The target is chemotaxis protein CheY from Bacillales, possibly one domain of it: MDKIKVCIVDDNRELVATLEQFISNQPDMEVVATAYNGQDCLEVLNDTEVDVCLLDIIMPHIDGLNV

The starting antibody Fv, numbered sequentially along each chain (H: heavy, L: light, target residues unprefixed), is: VH: QVQLVQSGAEVKKPGSSVKVSCKASGGTSRYYIVGWVRQAPGQGLEWVGSVLPALGMTNYARKFQGRVTITADKSSNIAYMELTSLRFEDTAVYYCARLDYSSSDDSSSDSTKPGDVWGQGTTVTVSS VL: QSALTQPPSASGSPGQSVTISCTGTYNDIGRYDFVSWYQQHAGKVPKLMIFEVSKRPSGVPDRFSGSKSGNTASLTVSGLQAEDEADYYCSSLTRDDAGHVFGGGTKLTVL

Modelled complex:
Amino acid sequence: MDKIKVCIVDDNRELVATLEQFISNQPDMEVVATAYNGQDCLEVLNDTEVDVCLLDIIMPHIDGLNV
Amino acid sequence: QVQLVQSGAEVKKPGSSVKVSCKASGGTSRYYIVGWVRQAPGQGLEWVGSVLPALGMTNYARKFQGRVTITADKSSNIAYMELTSLRFEDTAVYYCARLDYSSSDDSSSDSTKPGDVWGQGTTVTVSS
Amino acid sequence: QSALTQPPSASGSPGQSVTISCTGTYNDIGRYDFVSWYQQHAGKVPKLMIFEVSKRPSGVPDRFSGSKSGNTASLTVSGLQAEDEADYYCSSLTRDDAGHVFGGGTKLTVL
Repeated sequence: MDKIKVCIVDDNRELVATLEQFISNQPDMEVVATAYNGQDCLEVLNDTEVDVCLLDIIMPHIDGLNV
Repeated sequence: QVQLVQSGAEVKKPGSSVKVSCKASGGTSRYYIVGWVRQAPGQGLEWVGSVLPALGMTNYARKFQGRVTITADKSSNIAYMELTSLRFEDTAVYYCARLDYSSSDDSSSDSTKPGDVWGQGTTVTVSS
Repeated sequence: QSALTQPPSASGSPGQSVTISCTGTYNDIGRYDFVSWYQQHAGKVPKLMIFEVSKRPSGVPDRFSGSKSGNTASLTVSGLQAEDEADYYCSSLTRDDAGHVFGGGTKLTVL
């Protein structure tokens, strides 16, 4: 079973590392990218297959987002 | 400012369970964790586990896996730690701590993090 | 899971400087810059003194400073005062175990 591919975007570097640690402990998820601003986020989405993004705002679900 | 108030002291028998609550007032961060830390008499601080309420995810120290359950109710701002199959060595003060990752809406990291907030502690005594 | 390693005790005279070490692994202190130091007086809750290796929260005197090199973090207390007598704990984000870990603690005595 393929894991859910998660991208984390937030300017707080400790929060990004903390979220990555929590998600990595989930058997059905993996963190495939991190970004610290919106510009880098767009580049990640172009270059990386991502199922869900965690953003610095209340999360919209972005299932199956492919770049 | 965030304040954390914990439930009162408990005296329990071996083999029973305890559930400690931690109510937060204040706090505006979108992402935070509530960690649980214990301190046995004369001993150091020991991380028990934590919850990330925004995603409903938990981390438990391997030592407590299978005996601890940490939950959070976002609507009431209360987190809980339940420890089952209590042993004599579980006698300790149990603290909750809230690590708020304050938002700077710009792209800079917060370089002036406020101190994390701790509850007053809950003494759990396991005695026959 | 191994706790971060701290000396069990440290001491100094008023006005002197004392440095407390905290040694972990690459998966914690080496990998991340998210080392914290806590002060705990007897019977009190822990208080955050240093975060992100070297940053001080508002209200913490500048005689408390932190650094790291490789897998070892250090807390330095300069200009020692009697009120600095307490237990000191380092803490770090870690890829291992529960995601956070404490050091074993150091009892600082002011002579």

Every structure and effect on binding described here comes from computation, not experiment.

Q: If you try H:p.Tyr31Phe with L:p.Phe34His, what outcome for binding do you anticipate?

A: Essentially no predicted change. H:Tyr31 lies against Leu15 and Leu19, whereas phenylalanine meets Ile57. L:His34 keeps the old ring's contact with Glu14 but gives up Arg13 and Ala17. A new backbone hydrogen bond between H:Ser102 and Asn12 may offset the losses. The starting design stays.

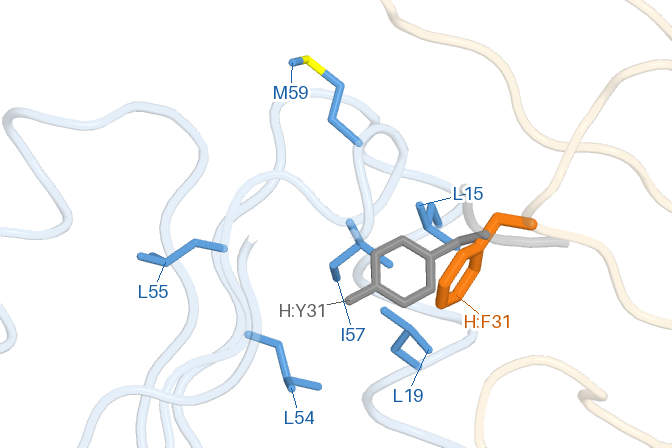
H:p.Tyr31Phe is shown with the old side chain gray, the new one orange, and target residues, including Leu15, Leu19 and Ile57, blue. The close-ups each come from a single predicted structure, whose polar contacts are dashed; the description keeps to bonds found in a majority of the models.

Q: Does the variant with H:p.Tyr101Phe and H:p.Pro114Gly lose affinity for the target?

A: No, it gains predicted affinity and becomes the best design so far. In CDR-H3, H:Phe101 still rests against Glu14, Leu15 and Thr18 without tyrosine's hydrogen bond to Thr18, suggesting that the ring matters more than the hydroxyl. H:Leu99 now meets Glu14, and hydrogen bonds link H:Ser102 to Asn12 and L:Tyr32 to Glu20. Neither residue at H:114 makes lasting target contact. Glycine may let the loop settle differently, but the two mutations' effects cannot be separated.

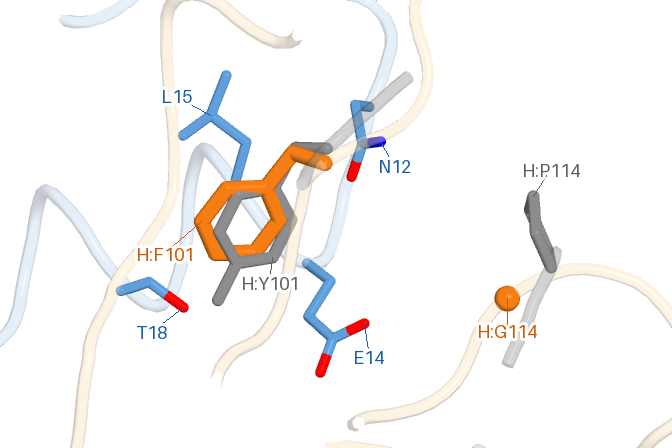
H:p.Tyr101Phe and H:p.Pro114Gly are shown with target Asn12, Glu14, Leu15 and Thr18.

Q: For the variant with H:p.Ile33Val and H:p.Leu55Phe, in which direction, if any, does binding move?

A: In neither direction, as modelled. The smaller H:Val33 still reaches Phe22. In CDR-H2, H:Leu55 only grazes Leu19 and Leu54, while phenylalanine sits firmly against Leu19 and Ile57. H:Leu52 also gains Leu19, but H:Met57 loses Met29, so the hydrophobic gains and losses may cancel. The pair is set aside.

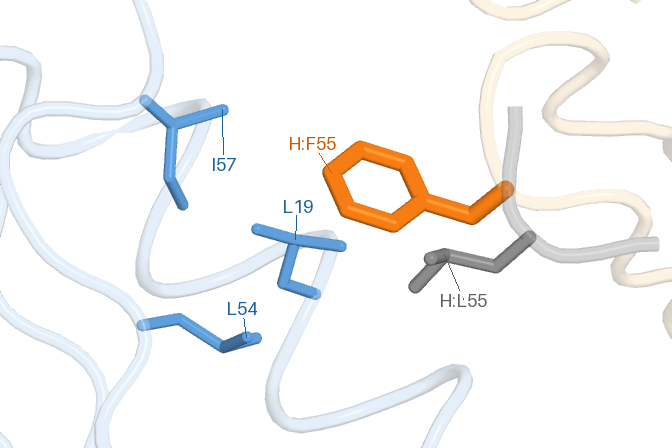
H:p.Leu55Phe is shown with target Leu19, Leu54 and Ile57.

Q: What do you expect from combining H:p.Val51Thr, H:p.Leu52Gly, H:p.Ser104Lys and H:p.Asp105Lys?

A: A large decline in predicted binding. H:Leu52 presses against Phe22, and glycine, having no side chain, hardly reaches it. H:51 remains marginal to that ring, and neither lysine finds a steady partner. L:Arg95 also loses its packing against Glu20, and L:Asp97 its backbone hydrogen bond to Asn25. Uncovering the hydrophobic Phe22 is plausibly part of the cost.

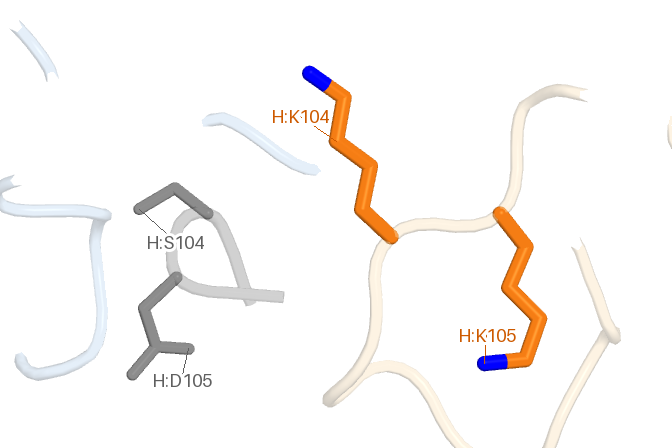
H:p.Ser104Lys and H:p.Asp105Lys are shown with the old binder overlaid on the new pose and no target residue near enough to draw.

Q: Do H:p.Val51Gly and H:p.Asn59Val together cost affinity?

A: Yes, much predicted affinity is lost. The amide of H:Asn59 hydrogen-bonds to Gln21 and Asn25 on the target helix. Valine touches Phe22 and Asn25, but its side chain cannot make those bonds. H:51 only skims Phe22 either way. New backbone bonds from H:Thr58 to Asn25 and L:Thr94 to Gln21 apparently fail to compensate, and light-chain contacts with Glu20 and Asn25 are lost too.

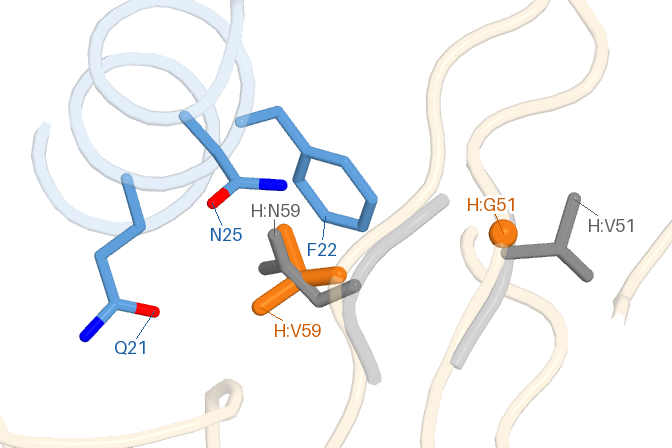
H:p.Asn59Val and H:p.Val51Gly are shown with target Gln21, Phe22 and Asn25.

Q: Which way does binding go with H:p.Phe101Trp, H:p.Ser102Gln, L:p.Tyr32Phe and L:p.Ala98Gly?

A: Downward: computed binding deteriorates. Tryptophan keeps the contacts of H:Phe101 and adds Asn12, but H:Gln102 loses the backbone bond to that residue. Without its hydroxyl, L:Phe32 no longer bonds to Glu20, and it leaves Ala17 as well. L:Gly98 drops a faint contact with Gln21. The lost polar contacts may outweigh gains such as a salt bridge between H:Lys113 and Glu14.

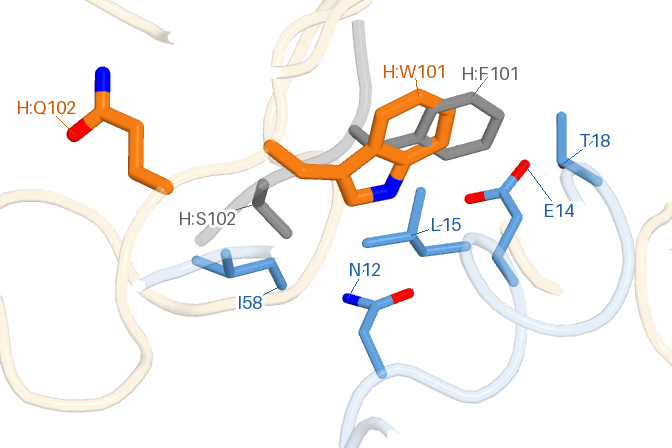
H:p.Phe101Trp and H:p.Ser102Gln are shown with target Asn12, Glu14, Leu15 and Thr18.

Q: Suppose you try L:p.Arg95Lys and L:p.Asp97Glu. What happens to binding?

A: Essentially nothing, by prediction, and neither mutation is kept. Both CDR-L3 changes preserve charge, yet lysine loses arginine's salt bridge to Glu20 and only brushes the helix. L:Glu97 keeps the backbone bond to Asn25 but not to Gln21, and L:Tyr32 loses its bond to Glu20. The contacts do not explain why these losses are tolerated.

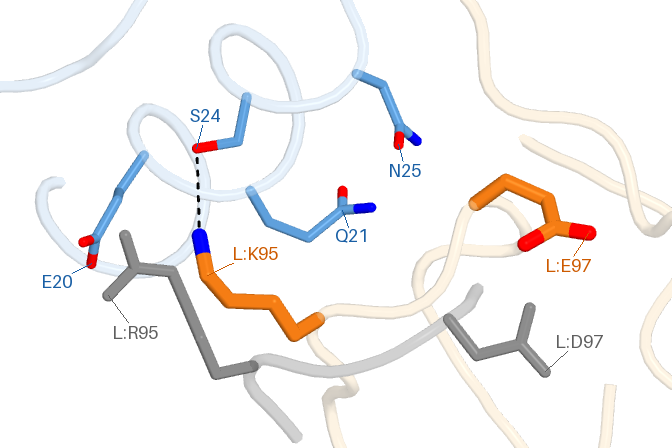
L:p.Arg95Lys and L:p.Asp97Glu are shown with target Glu20, Gln21, Ser24 and Asn25.

Q: Does the variant with H:p.Ile33Leu, H:p.Val51Glu, L:p.Leu93Phe and L:p.Asp96Pro lose affinity?

A: Yes, predicted affinity falls sharply. Beforehand, H:Ile33 lies against Phe22 and L:Leu93 against Ala17, while H:Val51 and L:Asp96 graze Phe22 and Gln21 respectively. The variant cannot be placed reliably on the target, so its contacts are unknown. A charge near hydrophobic Phe22, extra bulk at Ala17 and a proline constraining CDR-L3 are all possible causes.

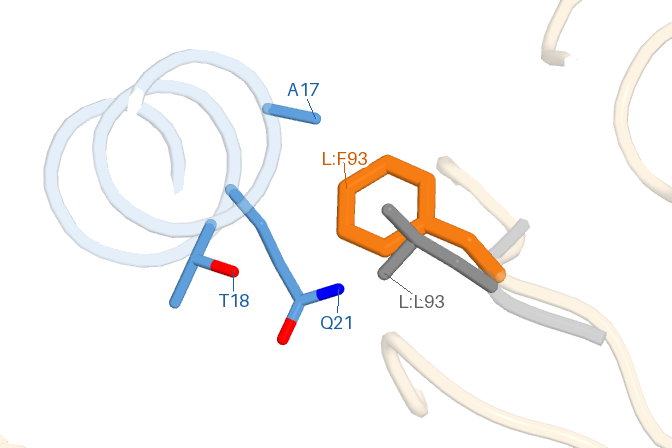
L:p.Leu93Phe is shown with target Ala17, Thr18 and Gln21.

Q: For H:p.Leu52Phe, H:p.Leu99Lys, H:p.Ser102Pro and L:p.Arg95Ser together, what is the direction of any change?

A: There is no clear shift in predicted binding, so the best design so far stands. H:Phe52 extends leucine's contact with Phe22 across Leu15, Thr18 and Leu19, and H:Lys99 replaces packing against Glu14 with a salt bridge. However, H:Pro102 loses the backbone bond to Asn12, and L:Ser95 the salt bridge to Glu20. Broader packing may be balancing these polar losses.

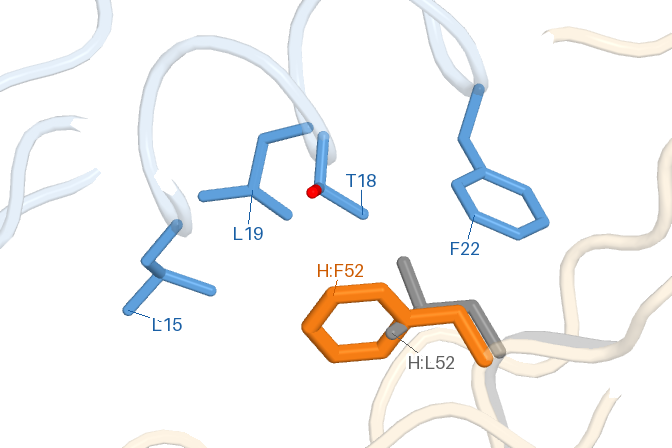
H:p.Leu52Phe is shown with target Leu15, Thr18, Leu19 and Phe22.

Q: What outcome do you anticipate for H:p.Asn59Leu with L:p.Gly99Thr?

A: A steep decline in modelled binding. Leucine is close to asparagine in size and touches Gln21, Phe22 and Asn25, but the amide's hydrogen bonds are gone. L:Thr99, like glycine, scarcely reaches Gln21. The binder shifts, pulling H:Leu99 and H:Phe101 off Glu14 and breaking the bond between H:Ser102 and Asn12. Both hydrophobic replacements of H:Asn59 accompany large losses, suggesting that its polarity matters, though neither is tested alone.

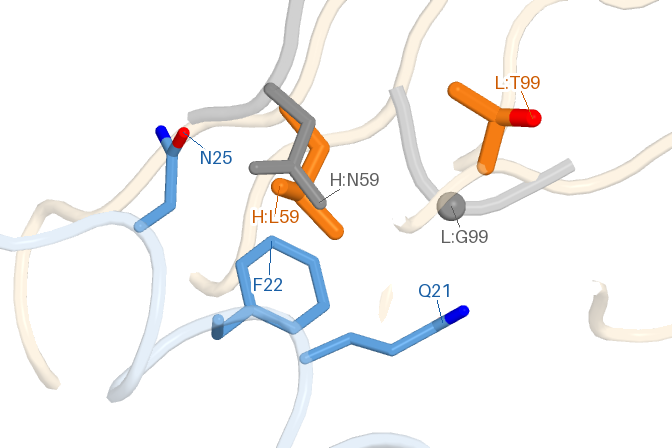
H:p.Asn59Leu and L:p.Gly99Thr are shown with target Gln21, Phe22 and Asn25.

Q: Is affinity lost with H:p.Leu55Ser, L:p.Tyr32Thr, L:p.Glu52Gly and L:p.Thr94Ser?

A: Yes, predicted affinity drops. H:Ser55 gives up leucine's faint hydrophobic contacts, and the short L:Thr32 reaches neither Ala17 nor Glu20. Removing L:Glu52 should relieve repulsion from Glu14, and L:Ser94 gains a backbone bond to Gln21. But the binder moves, shedding packing at Met29, Glu14 and Glu20, and the losses appear to dominate.

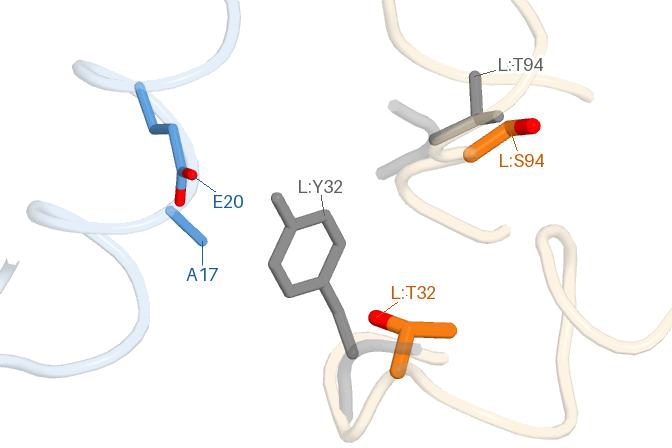
L:p.Tyr32Thr and L:p.Thr94Ser are shown with target Ala17 and Glu20.

Q: In which direction does binding move with H:p.Ile33Val, H:p.Leu52Phe, H:p.Leu55Phe and L:p.Asp96Gly?

A: Upward: predicted binding improves, making this the best design so far. H:Val33 retains Phe22, H:Phe52 spreads from Phe22 to Leu15, Thr18 and Leu19, and H:Phe55 covers Leu19 and Ile57. L:Gly96 turns a glancing contact with Gln21 into a backbone hydrogen bond. Broad aromatic rings seem to suit this largely hydrophobic helix face. Since the H:33 and H:55 pair is neutral by itself, the gain appears to need H:Phe52, L:Gly96 or both.

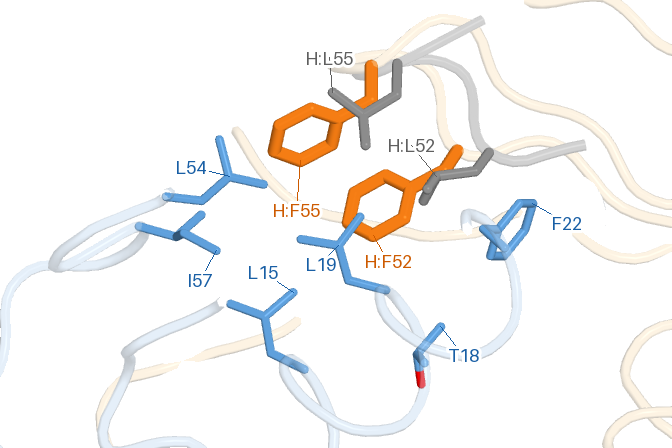
H:p.Leu52Phe and H:p.Leu55Phe are shown with target Leu15, Thr18, Leu19, Phe22 and Ile57.

Q: If you introduce H:p.Thr58Gly, H:p.Leu99Asn, H:p.Ser102His and L:p.Gly99Tyr, what do you expect?

A: A decline in computed binding. H:Asn99 trades packing against Glu14 for a hydrogen bond, H:His102 keeps the backbone bond to Asn12, and L:Tyr99 gains Thr18 and Phe22. Little is visibly lost: H:Gly58 no longer grazes Gln26, and L:Arg95 leaves Ser24. The contacts do not readily account for this result.

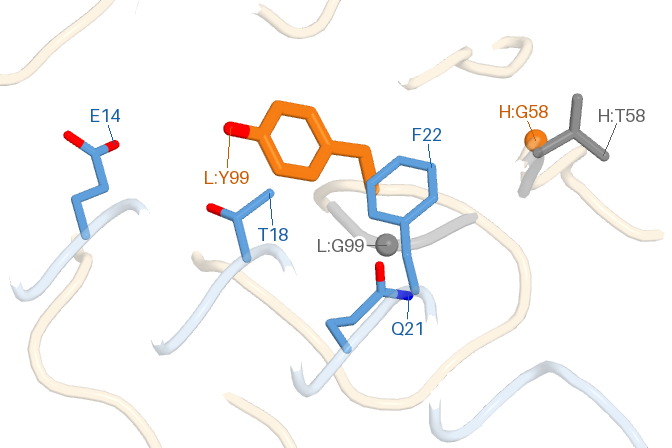
L:p.Gly99Tyr and H:p.Thr58Gly are shown with target Glu14, Thr18, Gln21 and Phe22.

Q: Does the variant with H:p.Val34Ile, H:p.Phe55Leu, H:p.Thr58Ala and H:p.Phe101Tyr lose affinity?

A: Yes, the predicted loss is large. H:Leu55 keeps Leu19 but loses Ile57, while H:Tyr101 regains its hydrogen bond to Thr18. H:34 stays out of contact and H:58 stays peripheral. Elsewhere, packing is gained at Leu15 and Met29 but lost at Glu14, Gln21 and Ser24. Undoing two adopted phenylalanines may be responsible, and the restored hydrogen bond does not rescue the variant.

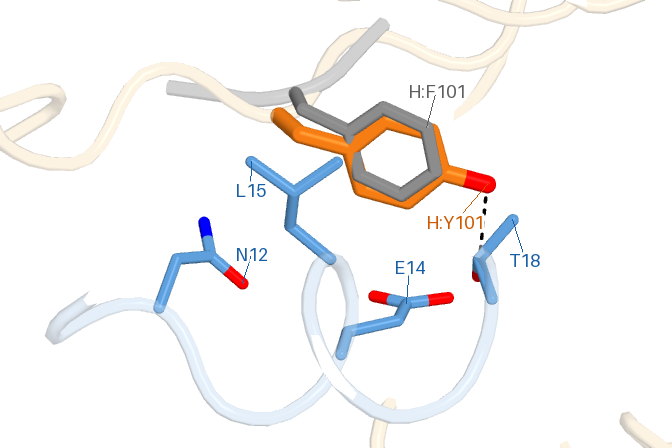
H:p.Phe101Tyr is shown with target Asn12, Glu14, Leu15 and Thr18.

Q: For H:p.Val33Tyr with H:p.Phe101Met, which way does binding change, if at all?

A: Downward: modelled binding deteriorates greatly. H:Tyr33 still meets Phe22, and H:Met101 still meets Glu14, Leu15 and Thr18, so the partners alone offer no explanation. Tyrosine may crowd a site that accepts valine or isoleucine, or flexible methionine may fit less snugly than a flat ring.

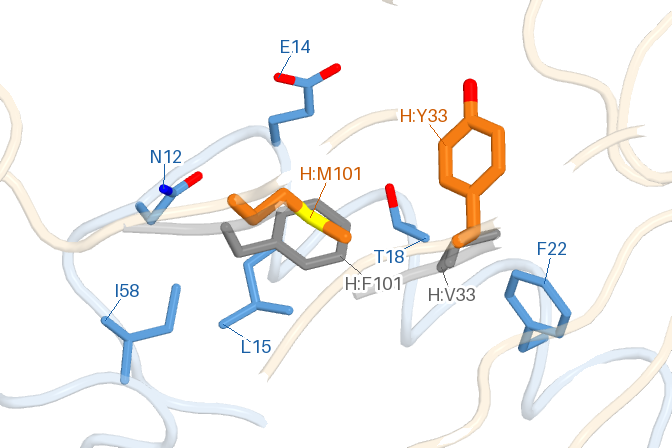
H:p.Phe101Met and H:p.Val33Tyr are shown with target Glu14, Leu15, Thr18 and Phe22.

The best design overall carries H:p.Ile33Val, H:p.Leu52Phe, H:p.Leu55Phe, H:p.Tyr101Phe, H:p.Pro114Gly and L:p.Asp96Gly. Its predicted binding is far better than the starting design's, with moderate confidence in the modelled interface.

Its sequence is: VH: QVQLVQSGAEVKKPGSSVKVSCKASGGTSRYYVVGWVRQAPGQGLEWVGSVFPAFGMTNYARKFQGRVTITADKSSNIAYMELTSLRFEDTAVYYCARLDFSSSDDSSSDSTKGGDVWGQGTTVTVSS VL: QSALTQPPSASGSPGQSVTISCTGTYNDIGRYDFVSWYQQHAGKVPKLMIFEVSKRPSGVPDRFSGSKSGNTASLTVSGLQAEDEADYYCSSLTRGDAGHVFGGGTKLTVL

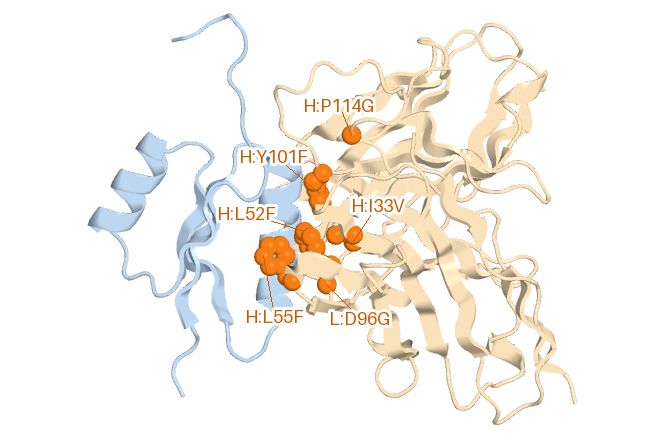
The whole final complex is shown with the target pale blue, the binder pale orange, and side chains that differ from the start as orange spheres.

For this target, the predictions favor hydrophobic cover over the helix face bearing Leu15, Thr18, Leu19 and Phe22. Phenylalanines at H:52, H:55 and H:101 supply it, with H:55 also reaching Ile57, while a modest branched side chain at H:33 and methionine at H:57 meet Phe22. Along the polar edge, they favor asparagine at H:59 for Gln21 and Asn25, tyrosine at L:32 beside Ala17, and loops that allow backbone hydrogen bonds from H:102 to Asn12, L:96 to Gln21 and L:97 to Asn25.

They disfavor hydrophobic replacements at H:59, glycine at H:52, and variants that enlarge H:33 or L:99 or replace H:Val51. Because the mutations come in groups, each of these preferences is an inference, and an added hydrogen bond or salt bridge is no guarantee of better predicted binding.